The binder, a nanobody, covered a surface of a Bradyrhizobium DUF6894 domain-containing protein where a helix runs beside a set of strands and an acidic loop. All structures and binding outcomes described here were computed, and none was measured in an experiment.

Target sequence: MPRYYFDLKDGNGTTPDEEGLDLRDLDAAQDEAARSLGGMAHDAVATLSGSGAEQMEIEVRDDAGPVMTVRFSFAISRNKVS

Starting binder: QVQLQESGGGLVQAGGSLRLSCAASERISPMYAVGWFRQGPGKEREFAAAIIWYGGTTYYADSVKGRFTISRDNDKNTVYLQMNSLKPDDTAVYYCAARRRYFHDDLPDEDDYTYWGQGTQVTVSS

Computed backbone of the complex, before any changes:
């Protein structure tokens, strides 16, 4: 099975995946990245207060290099201050 | 590179409480989970609890569920284990451990944890 690596990029910088995960194909790697990012995005949105923004992405790599990027961005612009 | 240091162990009477702390030497990535394992006298090391760093989802072994609470403080890079209603069977060395987390549900498997603390002794007297 190919090995895929899932690097997180967010407001704190890049967290490289040094271990990786053996998955059958690119569709499986996409599912892993998207489900992981979706869960993190859900939790990040739940902690926002008032106006704010959240941006994060997972870059998927194999042994030959980058193969896809999954991105999430979210912003709240409040027109009423209080 | 991440170094984990447990503290808060000690001697306590049955029915008592203790709070363990696990301090990380640097920021814990949201892609990680942190867990507590314990090893009692003459026993194999076993899973007690884990927390997923991003969002704070928690998992517990059946033997501690309802009595132990795991939590974290992102600003301090610290994980806590609040242990209530302690029993003599809870006597063990408690280890803090961290792992890279993927989308799957097998957090109890200690072989997936790559960073380990030195352990802190908890002794529950009758």
């Amino acid at each position: 099975m190919p090995r895929y690596y899932f690097d997180l990029k967010d407001g704190n910088g890049t967290t490289p995946d040094e271990e990786g995960l053996d998955l059958r194909d690119l569709d499986a790697a996409q599912d892993e990245a998207a489900r992981s990012l979706g869960g993190m995005a859900h939790d990040a949105v739940a902690t926002l207060s008032g106006s704010g923004a959240e941006q994060m992405e997972i870059e998927v790599r194999d042994d030959a290099g980058p193969v896809m990027t999954v991105r999430f961005s979210f912003a709240i612009s409040r027109n009423k201050v209080s | 590179q991440v170094q984990l240091q447990e503290s808060g162990g000690g001697l306590v009477q049955a029915g008592g409480s203790l709070r363990l702390s696990c301090a990380a030497s640097e920021r814990i990535s949201p892609m990680y989970a942190v867990g507590w394992f314990r090893q009692g006298p003459g026993k194999e090391r076993e899973f007690a609890a884990a927390i997923i760093w991003y969002g704070g989802t928690t998992y517990y072994a059946d033997s501690v569920k309802g009595r132990f609470t795991i939590s974290r403080d992102n600003d301090k890079n610290t994980v806590y284990l609040q242990m209530n209603s302690l029993k003599p069977d809870d006597t063990a060395v408690y280890y803090c451990a961290a792992r890279r987390r993927y989308f799957h549900d097998d957090l109890p498997d200690e072989d997936d944890y790559t960073y380990w603390g030195q352990g802190t002794q908890v002794t529950v007297s009758s």

Numbering is sequential along each chain, with no antibody scheme. At the start, the binder's CDR1 laid P30 and M31 against target L8 and M40, and Y54 in CDR2 also met M40. In CDR3, R100 and Y102 engaged the target's loop around D17, while F103 lay against its helix at R35.

Introducing Y54I into the starting binder lowered its predicted affinity. The tyrosine had rested on target M40, and the mutant could not be placed reliably. A shorter, branched side chain may be a poor substitute for that broad ring.

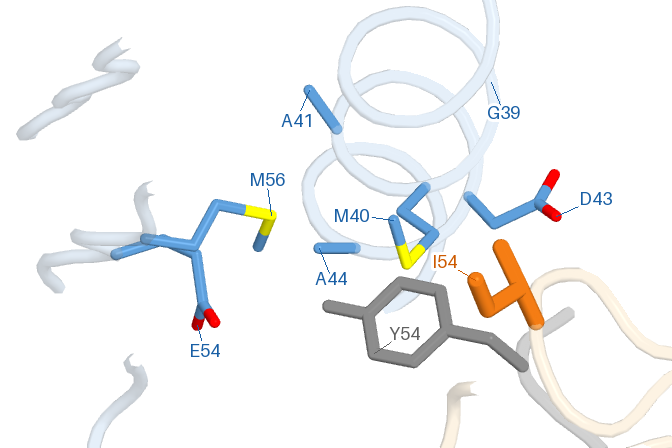
Y54I laid onto the earlier pose near target M40, A44 and M56, with the old side chain gray, the new one orange and target residues blue. Dashes in these pictures mark polar contacts in a single prediction; a bond that most other predictions lack is treated as absent in the text.

Given P30A and M31L, predicted binding dropped. Both original CDR1 residues had covered the hydrophobic target pair L8 and M40. Their replacements were also nonpolar, yet gave no dependable pose, so hydrophobicity alone seemed insufficient.

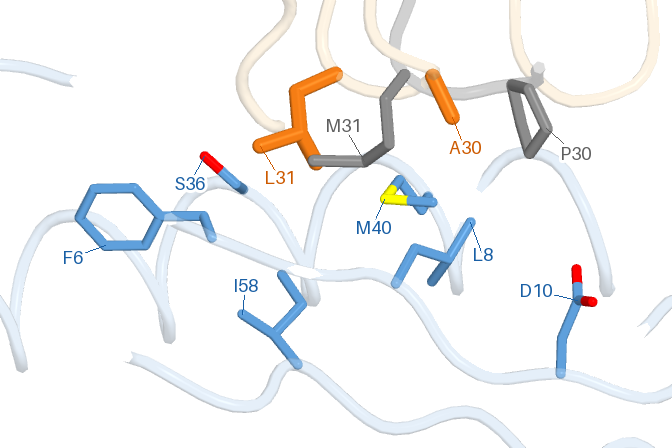
P30A and M31L beside target F6, L8 and M40.

After S29T and Y54F, the binder was predicted to hold the target more loosely than the starting design did. One substitution added a methyl group where serine had touched target T15, and the other removed the hydroxyl from the ring on target M40. The complex was too uncertain to show which mattered.

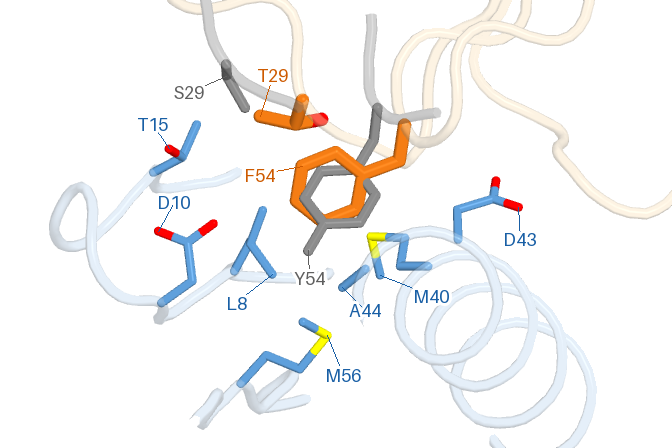
S29T and Y54F with target D10, T15 and M40.

Introducing S29W, M31V and Y102N left predicted affinity about the same, and the starting design was retained. In a shifted pose, the tryptophan spread across target F6, L8, T15, S36, M40 and I58 and hydrogen-bonded to the F6 backbone. Binder V31 and N102 made no lasting contact, giving up the methionine's hydrophobic contacts and the tyrosine's bonds to target D17 and G20. The large new ring may have offset those losses.

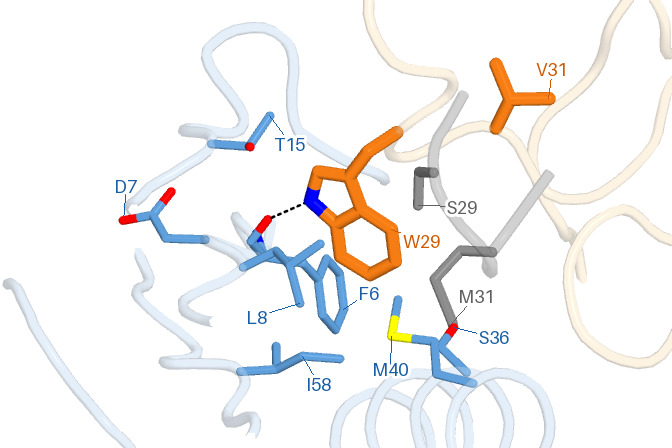
S29W and M31V near target F6, L8 and M40, with the old binder laid onto the new pose.

With R100S, predicted binding dropped sharply. The CDR3 arginine had formed a salt bridge with target D17 and a hydrogen bond to the target's F6 backbone. Serine has neither its reach nor its charge, which probably explains why no reliable pose emerged.

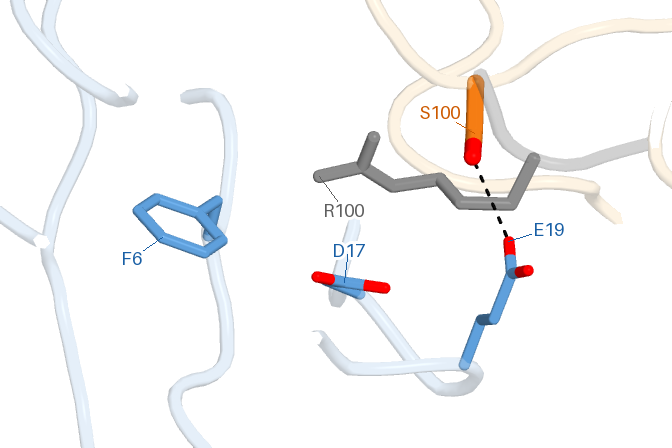
R100S with target F6, D17 and E19.

After M31H and Y102H, the modelled binder held on more tightly than the starting design, and this mutant became the best design so far. H31 preserved the contact with target M40 and added a hydrogen bond to the F6 backbone, which methionine's side chain cannot donate. H102 exchanged the tyrosine's loop contacts for a hydrogen bond to target E32 on the helix. The pose shifted, bringing binder Y32 to target E19 and binder Y54 to target L8, so the gain could not be assigned to either histidine alone.

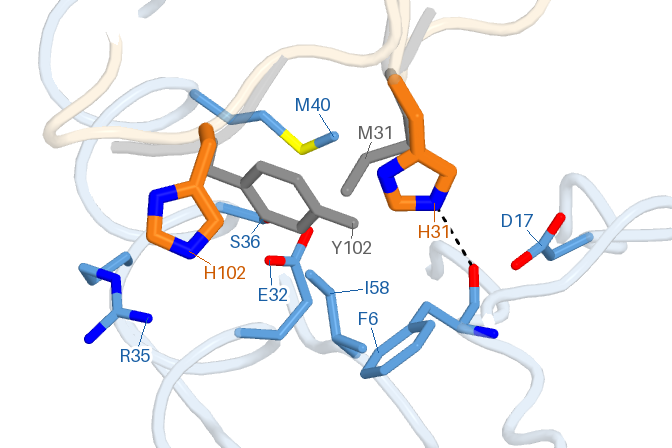
M31H and Y102H near target F6, E32 and M40, with the old binder laid onto the new pose.

Introducing R101G and H102R into that design lowered its predicted affinity. Glycine removed a salt bridge to target D43. The new arginine lost the histidine's bond to target E32 and lay against target R35, where the two positive charges probably repelled each other.

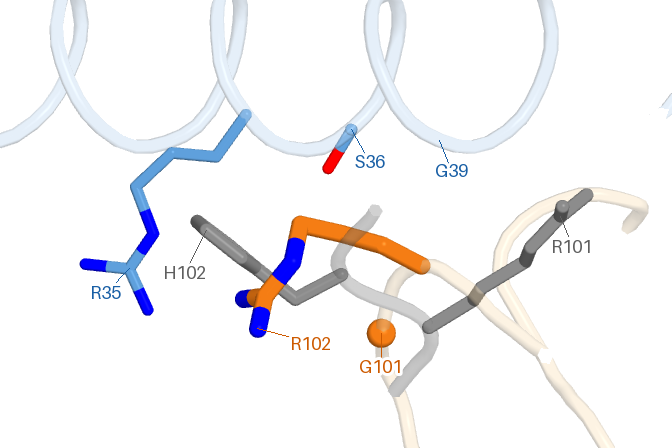
R101G and H102R near target R35, S36 and G39, with the old binder laid onto the new pose.

Given Y32F, R101L and Y115K, computed binding fell steeply. Both tyrosines had hydrogen-bonded to target E19. Phenylalanine, lacking the hydroxyl, only grazed it, although the lysine formed a salt bridge there. Leucine gave up the arginine's bridge to target D43, and the new charge pair apparently could not make up for the lost polar contacts.

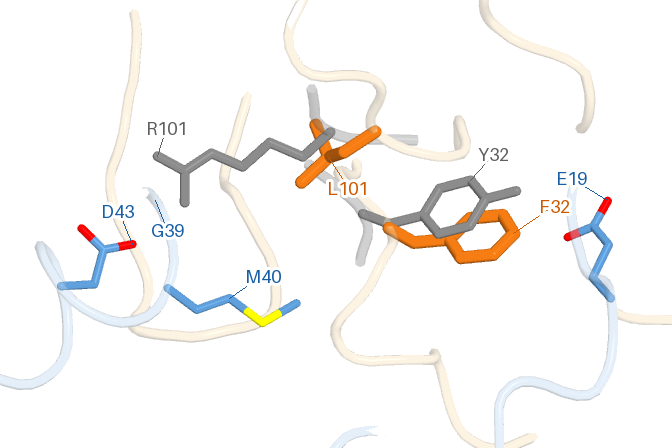
Y32F and R101L with target E19, G39 and D43.

After G55R, the binder was predicted to hold on far more tightly than the best design so far, and the substitution was carried forward. The CDR2 glycine had hardly reached target D43. Arginine lay along D43 and A44 on the target's helix and formed a salt bridge with target E54 on a strand. Binder R100 also gained a bridge to target E32, and binder H102 settled against target E32 and S36. A long, positive side chain seemed to suit this previously unfilled acidic edge.

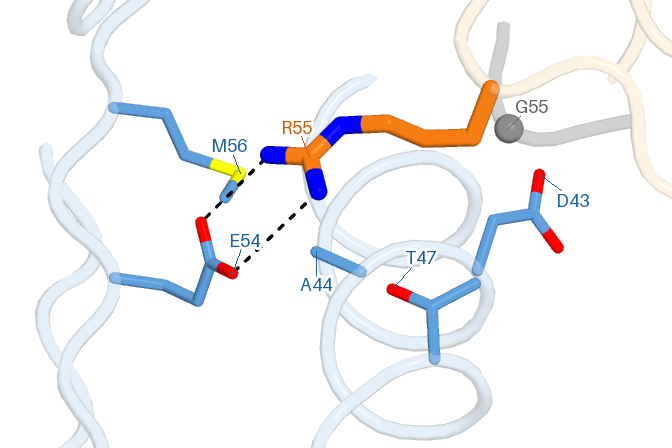
G55R with target D43, A44 and E54.

Introducing I52R, R100K and F103R greatly lowered predicted affinity. The new arginines formed salt bridges, R52 with target D43 and R103 with target E32, but R103 also sat near the like charge of target R35. Where R100 had bridged target D17, E19 and E32, lysine bridged only D17, and binder R101 lost its hold on target G39 and D43. The added charges appeared to displace existing pairings.

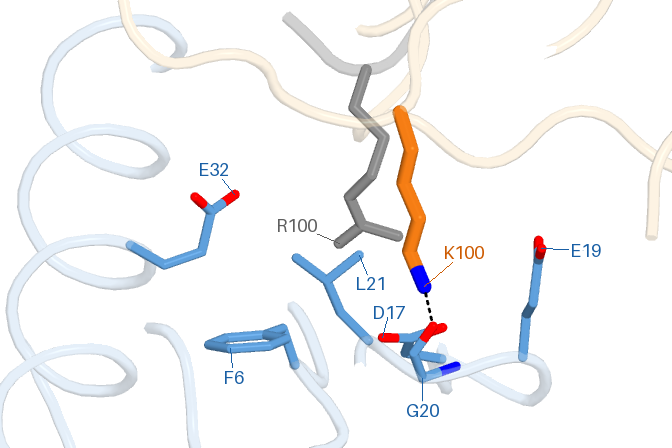
R100K with target D17, E19 and E32.

With Y54N, R55N and R101M, predicted binding dropped a long way, and no trustworthy pose remained. The substitutions removed the ring that had covered target L8 and M40 and bonded to D10, along with the charges paired with target E54 and D43. Their separate costs could not be distinguished.

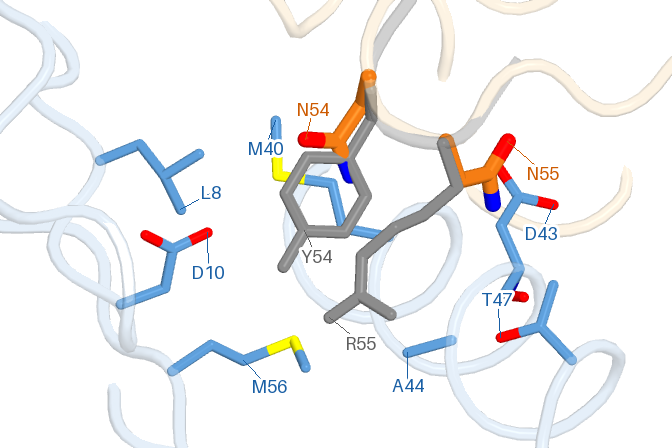
Y54N and R55N laid onto the earlier pose near target L8, D10, M40 and A44.

After R99G and H104Y, the modelled binder held on much more loosely than the best design so far. Neither original CDR3 residue had touched the target consistently, and the tyrosine added a contact with target R35. However, binder R100 lost its bridge to target E32, and binder R101 its bond to the target's G39 backbone. The substitutions may have disturbed the shape of the loop.

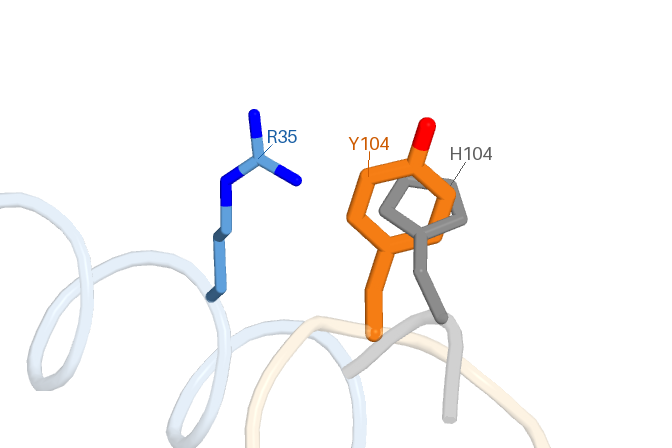
H104Y beside target R35, with the old binder laid onto the new pose.

Introducing I52V, P108G and D112S raised predicted affinity, and all three were kept. Valine in CDR2 only brushed target D43, as isoleucine had, and the two CDR3 positions had no persistent target contact before or after. Binder R55 lost its contact with target D43, and binder R100 its bridge to target E32. The contacts did not explain this improvement.

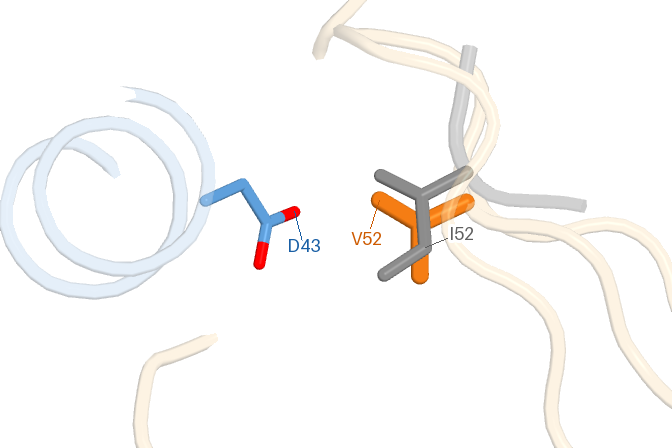
I52V beside target D43.

Given H102D alone, predicted binding fell sharply. Histidine had hydrogen-bonded to target E32 and nestled against R35 and S36 on the same helix. Aspartate made no stable contact, plausibly because it is shorter and was repelled by that glutamate. The neighbouring binder residues R101 and F103 also lost their hydrogen bonds to the helix backbone.

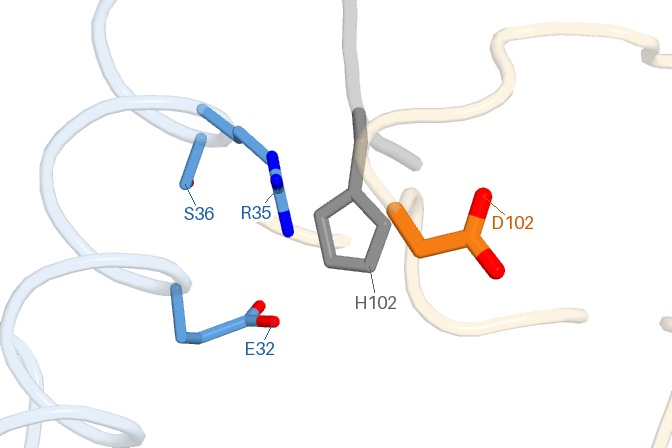
H102D with target E32, R35 and S36.

After P30L, R55Y and H102F, the binder was expected to hold on far more loosely than the best design so far. Leucine kept the proline's contact with target T15 but lost L8. Tyrosine lay on target M40, D43 and A44 without the arginine's bonds to target T47 and E54. Phenylalanine, whose ring cannot hydrogen-bond as histidine's does, merely skimmed target L21, E32 and S36. Aromatic bulk seemed a poor exchange for these polar interactions.

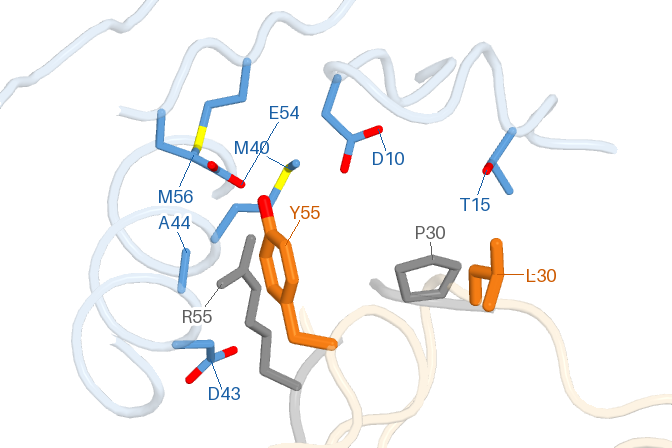
P30L and R55Y with target T15, M40, A44 and E54.

Introducing Y32E, Y54W and Y115R lowered predicted affinity substantially. Tryptophan kept the tyrosine's contacts and extended to target A44 and M56. Target E19, however, lost its hydrogen bonds from binder Y32 and Y115 and its bridge to binder R100. It now faced a negative glutamate, while binder R115 found no lasting partner. The disruption there probably outweighed any benefit from the larger ring.

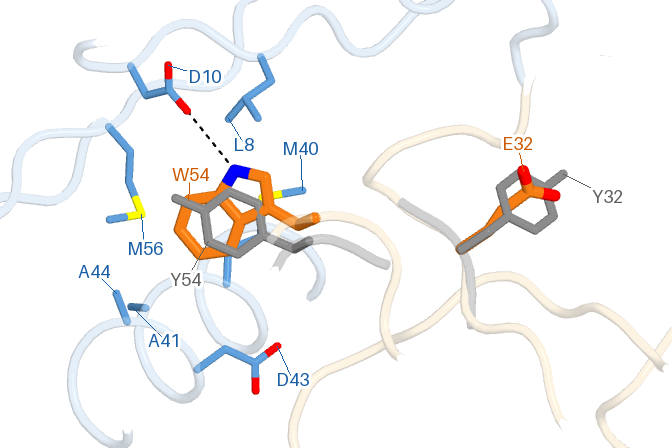
Y32E and Y54W with target L8, D10, M40 and M56.

With H31N, R55D and R101H, computed binding dropped heavily, and the binder's placement became uncertain. H31 had fitted among target F6, S36 and M40, and the arginines had paired with target E54 and D43. Reversing one charge and largely removing the other likely suited this acidic patch badly, though the smaller asparagine may also have contributed.

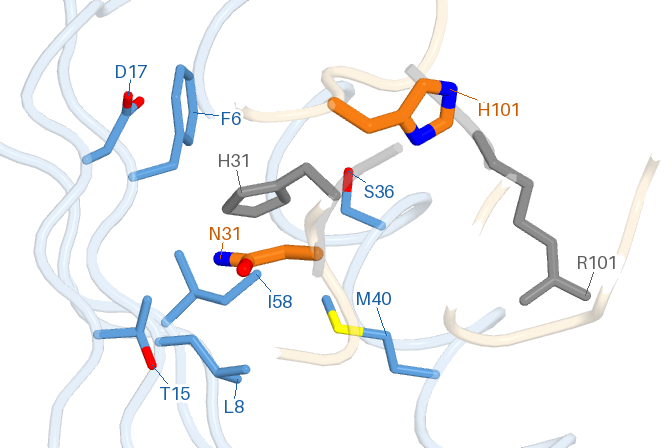
H31N and R101H with target F6, S36 and M40.

After Y32L, R101H and H102F, the predicted hold was much looser than that of the best design so far. L32 lost the hydrogen bond to target E19, H101 lost the links to target G39 and D43, and F102 left target E32 for a glancing contact with G39. Binder F103 also lost its backbone bond to target R35, so attachments to both the loop and the helix were affected.

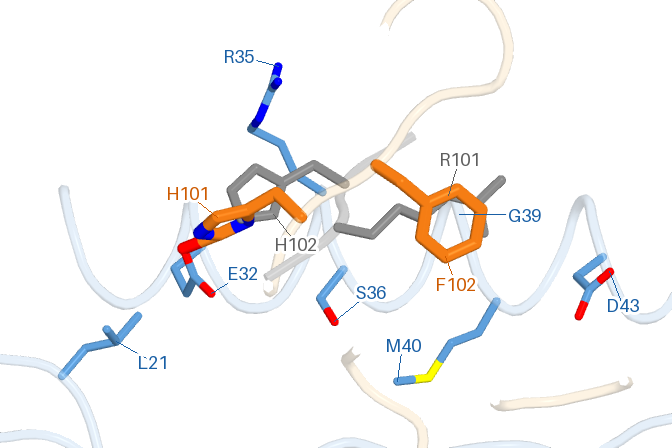
R101H and H102F with target E32, R35, G39 and D43.

Introducing V52T and R101Y kept predicted affinity about level, and neither was adopted. Tyrosine stayed against target G39 and replaced the salt bridge to target D43 with a hydrogen bond. Threonine's hydroxyl also bonded to D43, which valine had scarcely reached, as did binder T57. Together, these neutral donors may have stood in for the charge pair.

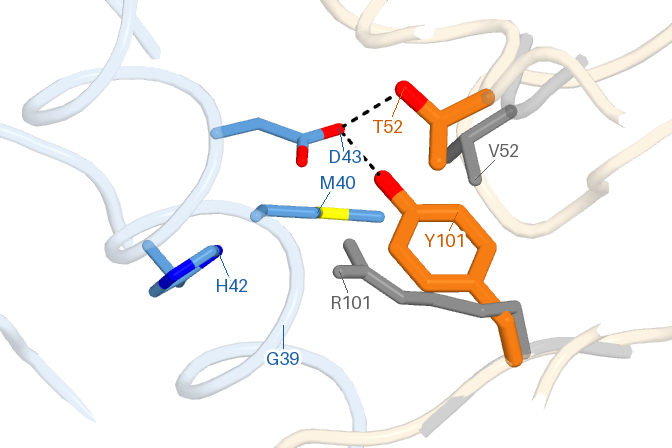
V52T and R101Y with target G39, H42 and D43.

The best design overall carried M31H, I52V, G55R, Y102H, P108G and D112S. Its interface was modelled with confidence, and its predicted binding was far stronger than the starting design's.

Final binder: QVQLQESGGGLVQAGGSLRLSCAASERISPHYAVGWFRQGPGKEREFAAAIVWYRGTTYYADSVKGRFTISRDNDKNTVYLQMNSLKPDDTAVYYCAARRRHFHDDLGDEDSYTYWGQGTQVTVSS

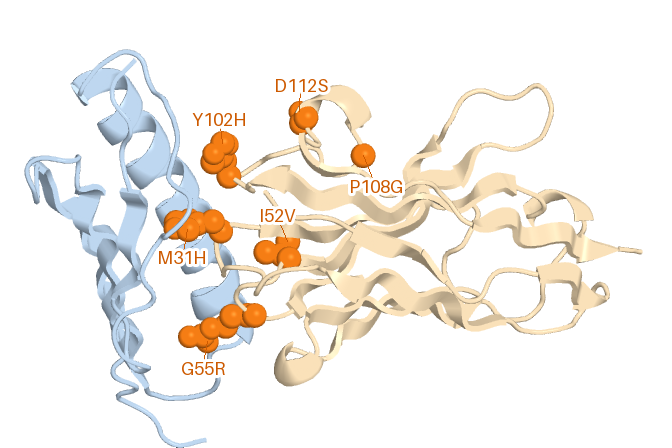
The whole final complex, with the target pale blue, the binder pale orange and side chains that differ from the start as orange spheres.

The predictions favored a binder that covered the target's hydrophobic F6, L8 and M40 while offering positive charges or hydrogen-bond donors to the acids around them. Binder P30, H31 and Y54 supplied the cover, with the histidine also bonding to target S36 and the F6 backbone, and the tyrosine to target D10. At the target's acidic loop, the favored arrangement was arginine at binder position 100, bridging D17 and E19, with tyrosines at binder positions 32 and 115 donating to E19.

Along the helix, the predictions favored arginine at binder position 55 to reach target E54, histidine at 102 to bond with target E32, and phenylalanine at 103 against target G38, G39 and H42. Single substitutions gave the clearest support for binder Y54, R55, R100 and H102, while the other preferences rested on combined changes. Binder position 101 appeared to need a partner for target D43, either arginine or, when accompanied by T52, tyrosine. The changes to avoid, by these predictions, were acidic side chains facing target E19, E32 or E54, arginines crowding target R35, and trading established polar bonds for extra nonpolar contact.